Interviewer: The target is an SV2A/B/C luminal domain-containing protein from Zunongwangia.

Target sequence: MITGYYHEEEEFINIDFQETVFNKVEYEYCTFKNCNFNTVNLSAVSFLECEFLNCDFSNAILTNTQFNQVKFESCKLIGLQFDACNDFLLSFQFFQSTLDFSSFYKLKLKNTFFESCSLKEVDFSDSDFTASVFSNCDLQGAIFQNTVLQKCDFKSATNFNIHPTENQISKAIFASDNLNGLLQSFNIKIE

Starting minibinder: MTEKDRQYLEHTEQFGRNSQQALDGFLAALRAGVPFGDALEEFQANMRQALFIYEARIRRVDAQ

Here is the predicted structure of the unmutated complex.
């Protein structure tokens, strides 16, 4: 039961939500293009099957925000605390986006797709990304501690540091030229 | 069965699965020692979300 109004199949283009009040309602099948959500409070907002293209979410507030089947393409998602989201049916796909310094701490996000993303210094600790794909992603400084990465595809990922005995990596796929990312704690050189 | 009828059934079955997931989360919270009122409030919120998703998908089928 939706209280008040909601937005359905709408397109929001070139809107600066730092200057235009963002309605904290439900958005379904909406598209946001070239919109500024930088530092915007999105607490308790619900997004169902929305697409964000060329949007800036850096430092947005996501307390109890709901995301279901949401796509981010060419977005700046710097410093986002996704772990503050409502985790019920939480699901994302990320393309050509920068998520540096964001957190997925303790989230269950199986079958998540990252394509051509910057994931520098992202906190994946205690999360479950089973069967997720990290295609052409830069994971420099990303934190993997007690992380479930079973069946993950890391074939084209770079700069990761994943300690095999502190994470669950069974059936994960790596390339021969990035296996050093599993051996960083041993301080060896691979040529 | 019409294509619309098949879609209604599919979305109704998905609502059932989503509702079960909300209930499972509620039970897990109680087993973890979350206070009953807090766990119930979260369960109610998750059930509202499941219904929201279901109604949105049904409206899309209706519009075909």
């Amino acid at each position: 039961m939706i209280t008040g109004y909601y937005h359905e199949e709408e397109e929001f283009i070139n809107i600066d939500f730092q200057e235009t009040v963002f309605n904290k309602v439900e958005y379904e099948y909406c598209t946001f293009k070239n919109c500024n959500f930088n530092t915007v409070n999105l607490s308790a907002v619900s997004f169902l099957e929305c697409e964000f293209l060329n949007c800036d979410f850096s430092n947005a507030i996501l307390t109890n925000t709901q995301f279901n089947q949401v796509k981010f393409e060419s977005c700046k998602l710097i410093g986002l605390q996704f772990d503050a989201c409502n985790d019920f049916l939480l699901s994302f796909q990320f393309f050509q986006s920068t998520l540096d310094f964001s957190s997925f701490y303790k989230l269950k996000l199986k079958n998540t797709f990252f394509e051509s993303c910057s994931l520098k210094e992202v906190d994946f600790s205690d999360s479950d990304f089973t069967a997720s794909v990290f295609s052409n992603c830069d994971l420099q400084g990303a934190i993997f501690q007690n992380t479930v990465l079973q069946k993950c595809d890391f074939k084209s990922a770079t700069n990761f540091n994943i300690h095999p005995t502190e994470n669950q990596i069974s059936k994960a796929i790596f390339a021969s030229d990035n296996l050093n990312g599993l051996l960083q704690s041993f301080n060896i050189k691979i040529e | 069965m019409t294509e619309k009828d098949r879609q209604y059934l599919e979305h109704t079955e998905q609502f059932g699965r989503n509702s079960q997931q909300a209930l499972d989360g509620f039970l897990a919270a109680l087993r973890a020692g979350v206070p009953f009122g807090d766990a119930l409030e979260e369960f109610q919120a998750n059930m509202r979300q499941a219904l929201f998703i279901y109604e949105a998908r049904i409206r899309r089928v209706d519009a075909q």

Designer: All structures and binding effects here are computed predictions, not experimental findings.

Interviewer: Tell me if the binder mutations Asn46→Tyr/Arg59→Asn compromise binding.

Designer: Yes, predicted binding is compromised, so the starting design remains our reference. There, Asn46 rests against target Phe88, and Arg59 forms a salt bridge with target Glu28. This candidate has no reliable bound structure; either added bulk or lost charge could be responsible.

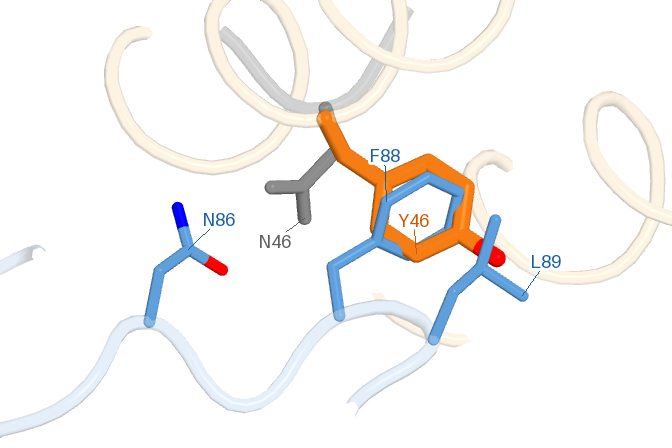
Asn46→Tyr overlaid on the reference pose near target Asn86, Phe88 and Leu89, with the old side chain gray, the new one orange and target residues blue. Only one of the repeated predictions is pictured each time, with dashes for its possible hydrogen bonds; the text counts only contacts that most of the models share.

Interviewer: Assess whether Asn46→Leu damages binding.

Designer: It does; modelled binding suffers, and the binder's placement becomes uncertain. Leucine might seem a natural partner for target Phe88, but asparagine's shape or polar amide may suit this spot better.

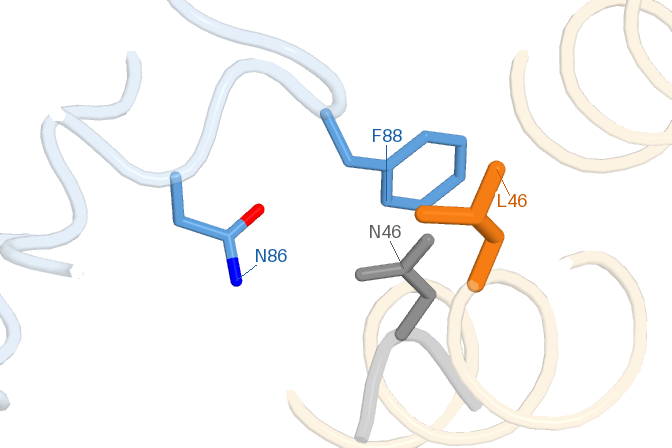
Asn46→Leu beside target Asn86 and Phe88.

Interviewer: Would Gln21→Glu/Gly25→Arg disrupt binding?

Designer: No, the pair enhances predicted binding and becomes the reference. Glu21 keeps glutamine's contact with target Phe88. Where glycine had no steady partner, Arg25 lies against target Asp87 and Phe88, forming a salt bridge with the aspartate and a hydrogen bond to its backbone. A like-charge approach between binder Glu42 and target Asp87 also disappears. Better charge pairing plausibly helps, though both mutations arrive together.

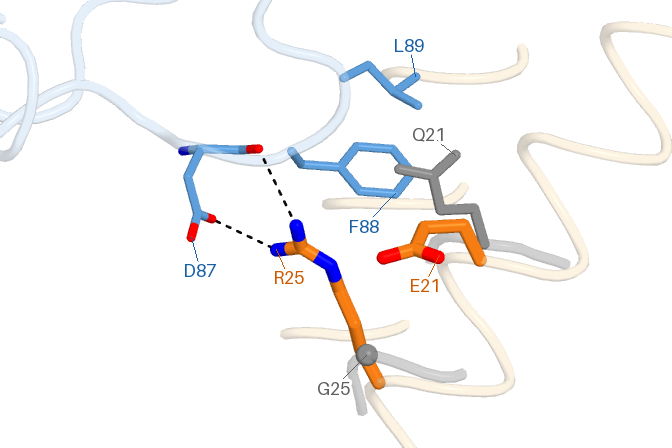
Gln21→Glu/Gly25→Arg with target Asp87, Phe88 and Leu89.

Interviewer: Is reverting with Arg25→Gly an upgrade or a downgrade?

Designer: Neither; it is predicted to be a sideways move, and the reference keeps Arg25. The arginine's contacts with target Asp87 and Phe88 vanish, while binder Arg57 gains a backbone hydrogen bond with target Tyr29. That may compensate, or Glu21 may contribute more than its contacts suggest.

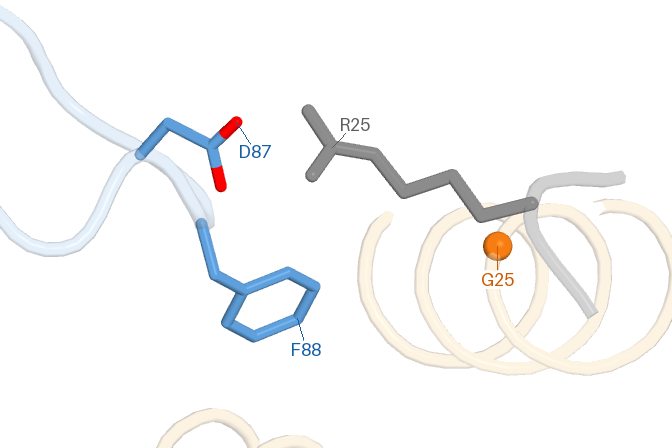
Arg25→Gly beside target Asp87 and Phe88.

Interviewer: Does Glu21→Gly/Arg25→Glu/Ile53→Tyr weaken the interaction?

Designer: Yes, it greatly weakens the computed interaction, leaving no dependable pose. Glycine removes a side chain touching target Phe88, glutamate puts an acid near target Asp87, and tyrosine may crowd target Leu48 and Asn68, where isoleucine fits. Their effects can't be separated.

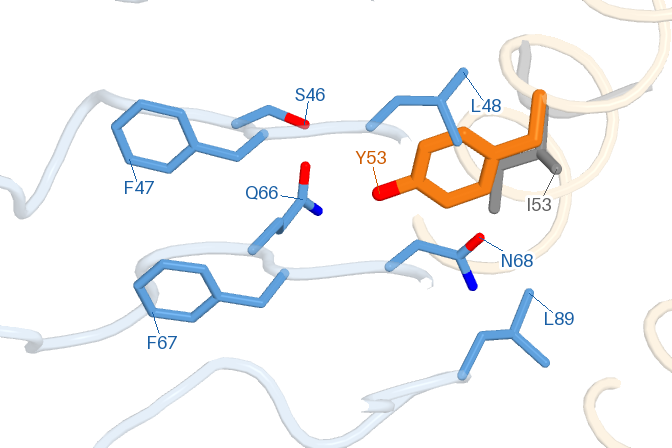
Ile53→Tyr overlaid on the reference pose, with target residues including Leu48, Asn68 and Leu89.

Interviewer: Tell me if Asn18→Ser/Glu21→Pro compromises binding.

Designer: Yes, predicted binding is severely compromised. The original residues touch target Leu89 and Phe88, respectively, but their replacements can't be placed reliably. Proline may distort the first helix, and serine has less reach.

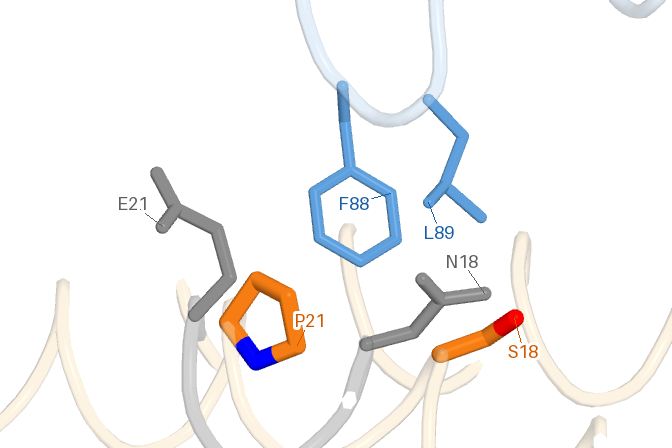
Asn18→Ser/Glu21→Pro near target Phe88 and Leu89.

Interviewer: Assess whether Arg25→Glu/Ile53→Met damages binding.

Designer: It does; binding is expected to suffer. With no trustworthy complex, I can only infer causes: glutamate may repel target Asp87, and flexible methionine may fit target Leu48 and Asn68 less snugly than branched isoleucine.

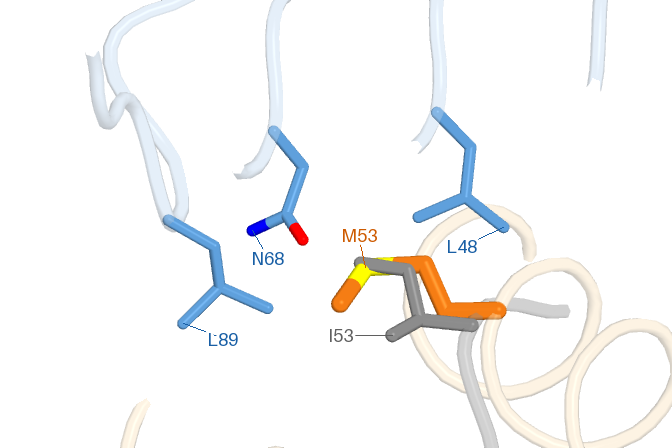
Ile53→Met among target Leu48, Asn68 and Leu89.

Interviewer: Would Asn46→Phe/Gln49→Ser disrupt binding?

Designer: Yes, modelled binding is badly disrupted, with no settled arrangement. In the reference, both residues touch target Phe88, and Gln49 hydrogen-bonds to that residue's backbone and to target Gln66. Serine may be too short for those bonds, while phenylalanine may overfill position 46.

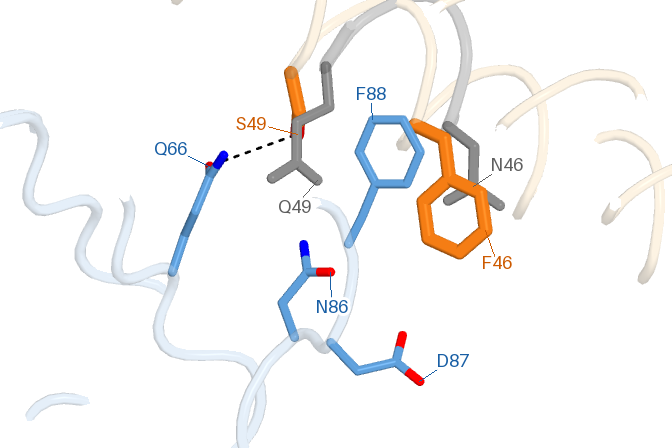
Asn46→Phe/Gln49→Ser with target Gln66, Asn86, Asp87 and Phe88.

Interviewer: Is Ala50→Gly an upgrade or a downgrade?

Designer: Neither; the prediction is about level, so Ala50 stays. Removing the methyl group leaves only a glancing contact with target Phe88, while binder Ala56 gains contact with target Glu28. That methyl appears dispensable.

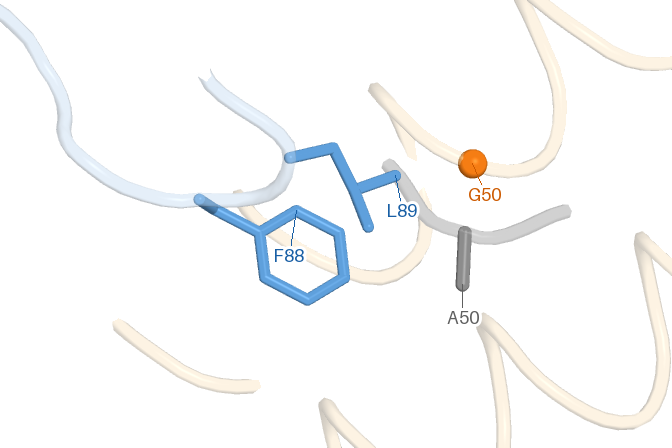
Ala50→Gly beside target Phe88 and Leu89.

Interviewer: Does Thr12→Ser/Asn18→Glu/Phe52→Met weaken the interaction?

Designer: No, the predicted interaction tightens, making this the reference. Position 12 still has no steady partner, 18 still touches target Leu89, and 52 still touches target Glu26. Elsewhere, binder Ala56 and Arg59 gain packing against target Glu28 and Tyr6, respectively, while binder Arg57 loses a hydrogen bond to target Gln69. These contacts don't reveal which mutation helps.

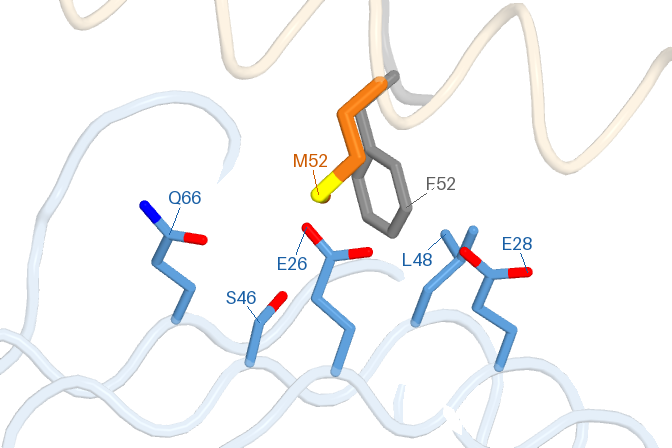
Phe52→Met with target residues including Glu26, Glu28 and Leu48.

Interviewer: Tell me if Arg25→Gly compromises binding in this new reference.

Designer: Yes, this time computed binding is compromised. The contacts with target Asp87 and Phe88 disappear again, and binder Arg59 loses a hydrogen bond to target Tyr6. The same mutation was neutral earlier, so a residue's value apparently depends on the surrounding sequence.

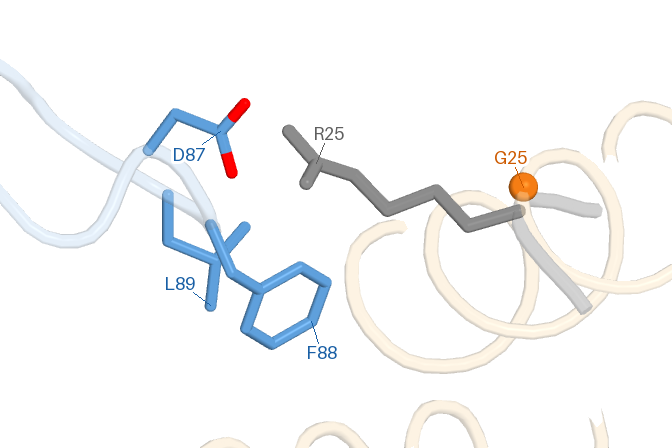
Arg25→Gly near target Asp87, Phe88 and Leu89.

Interviewer: Assess whether Glu21→Asp/Asn46→Glu/Arg60→Ser damages binding.

Designer: It does; predicted binding suffers heavily, and no convincing pose emerges. Two residues touching target Phe88 change, and serine replaces an arginine that pairs with target Glu9 and leans on target Tyr29. A more negative binder may be a poor match for these acidic patches.

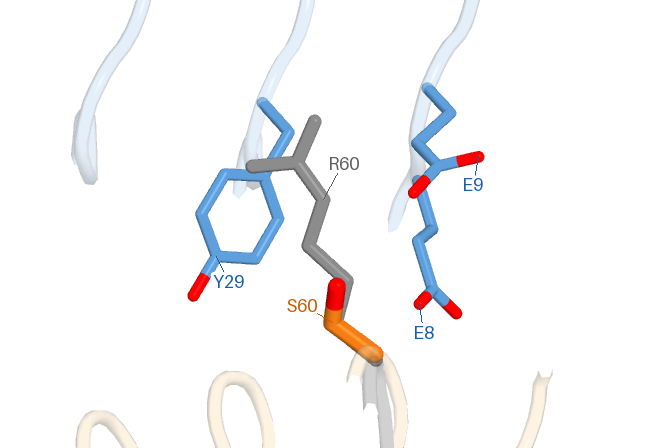
Arg60→Ser overlaid on the reference pose near target Glu8, Glu9 and Tyr29.

Interviewer: Would Glu21→Arg disrupt binding?

Designer: Yes, modelled binding is sharply disrupted. Glutamate sits against target Phe88, whereas arginine only grazes it and target Leu89. Binder Arg25 also loses its packing and backbone hydrogen bond with target Asp87. Two arginines a helical turn apart may interfere, so positive charge isn't automatically useful against an acidic target.

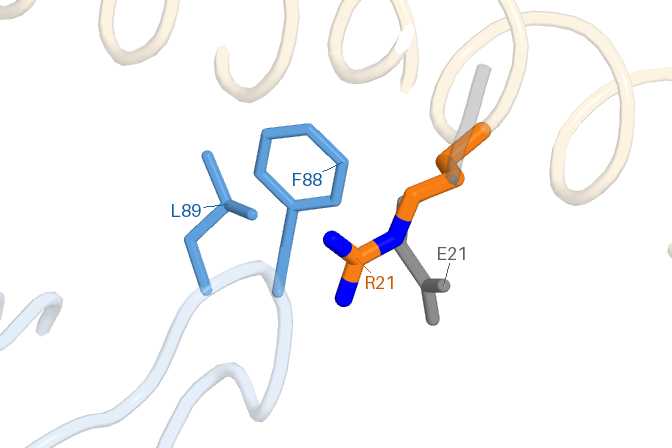
Glu21→Arg beside target Phe88 and Leu89.

Interviewer: Is Arg25→Trp an upgrade or a downgrade?

Designer: A predicted downgrade. Tryptophan still covers target Asp87 and Phe88 but makes neither the salt bridge nor the backbone hydrogen bond, and binder Arg59 loses its bond to target Tyr6. Bulk alone seems unable to replace arginine's polar interactions.

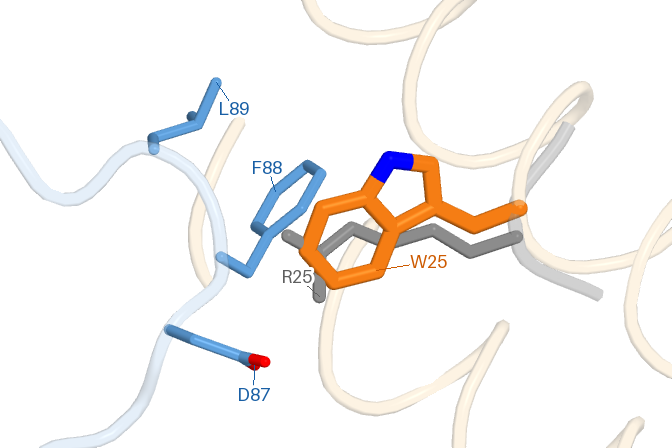
Arg25→Trp with target Asp87, Phe88 and Leu89.

Interviewer: Does Arg25→Tyr/Asn46→Pro/Arg59→Ile weaken the interaction?

Designer: Yes, the computed interaction is far weaker, and its geometry is uncertain. The candidate removes the arginines that pair with target Asp87 and Glu28, while proline may kink the second helix beside target Phe88. Any of these could contribute.

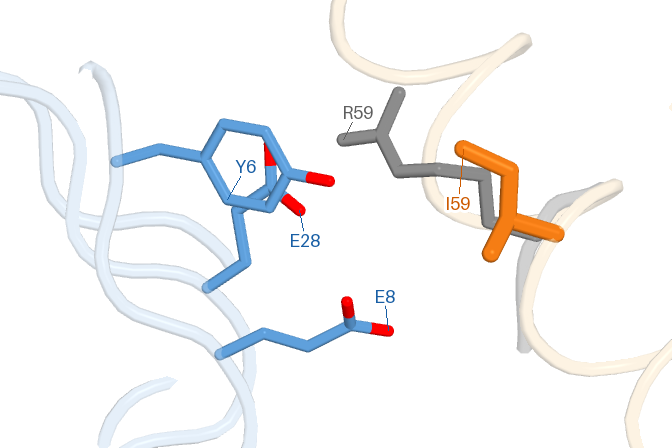
Arg59→Ile overlaid on the reference pose near target Tyr6, Glu8 and Glu28.

Interviewer: Tell me if Gln49→Phe compromises binding.

Designer: It doesn't; it greatly strengthens predicted binding and becomes the reference. Glutamine's hydrogen bonds to target Gln66 and Phe88 give way to a ring lying across the target's strand residues Ser46, Gln66, Phe67 and Asn68. Binder Glu42 and Asn46 gain hydrogen bonds to target Asn86, and binder Ala45 gains a backbone hydrogen bond with target Gln66.

There are losses too, including binder Arg25's hydrogen bond to the target's Asp87 backbone and binder Arg57's salt bridge with target Glu49. The broader packing and new bonds presumably outweigh them.

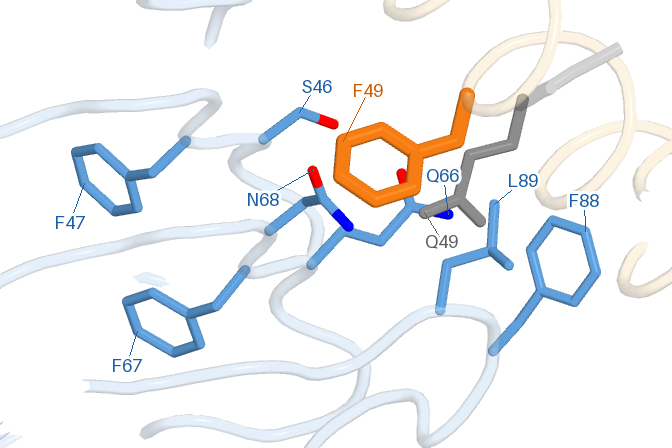
Gln49→Phe with target residues including Ser46, Gln66, Phe67 and Asn68.

Interviewer: Which design comes out best overall?

Designer: The one carrying Thr12→Ser/Asn18→Glu/Gln21→Glu/Gly25→Arg/Gln49→Phe/Phe52→Met. It is predicted to bind far better than the start, with a confidently modelled interface.

Final sequence: MTEKDRQYLEHSEQFGRESQEALDRFLAALRAGVPFGDALEEFQANMRFALMIYEARIRRVDAQ

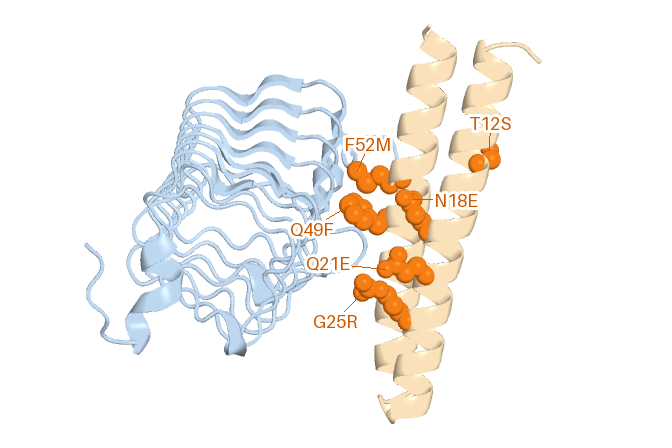
The final complex, with the target pale blue, the binder pale orange and side chains that differ from the start as orange spheres.

Interviewer: What does this target want from a binder?

Designer: The predictions favor surrounding the target's Phe88 and Leu89 loop with binder Glu18, Glu21, Ala22, Arg25, Asn46 and a small residue at 50. Arginine at 25 supplies a charge partner for target Asp87, and asparagine at 46 a hydrogen bond to target Asn86.

Across the target's strands, they favor phenylalanine at binder position 49, the clearest single gain, with hydrophobic Met52 and Ile53 against target Leu48. Binder Arg59 pairs with target Glu8 and Glu28, and binder Arg60 with target Glu49, although neither arginine is changed alone.

They disfavor arginine at binder position 21, leucine at 46, and tryptophan or, depending on context, glycine at 25. Helix prolines and an acid at 25 also look worth avoiding, though that evidence comes only from combined mutations.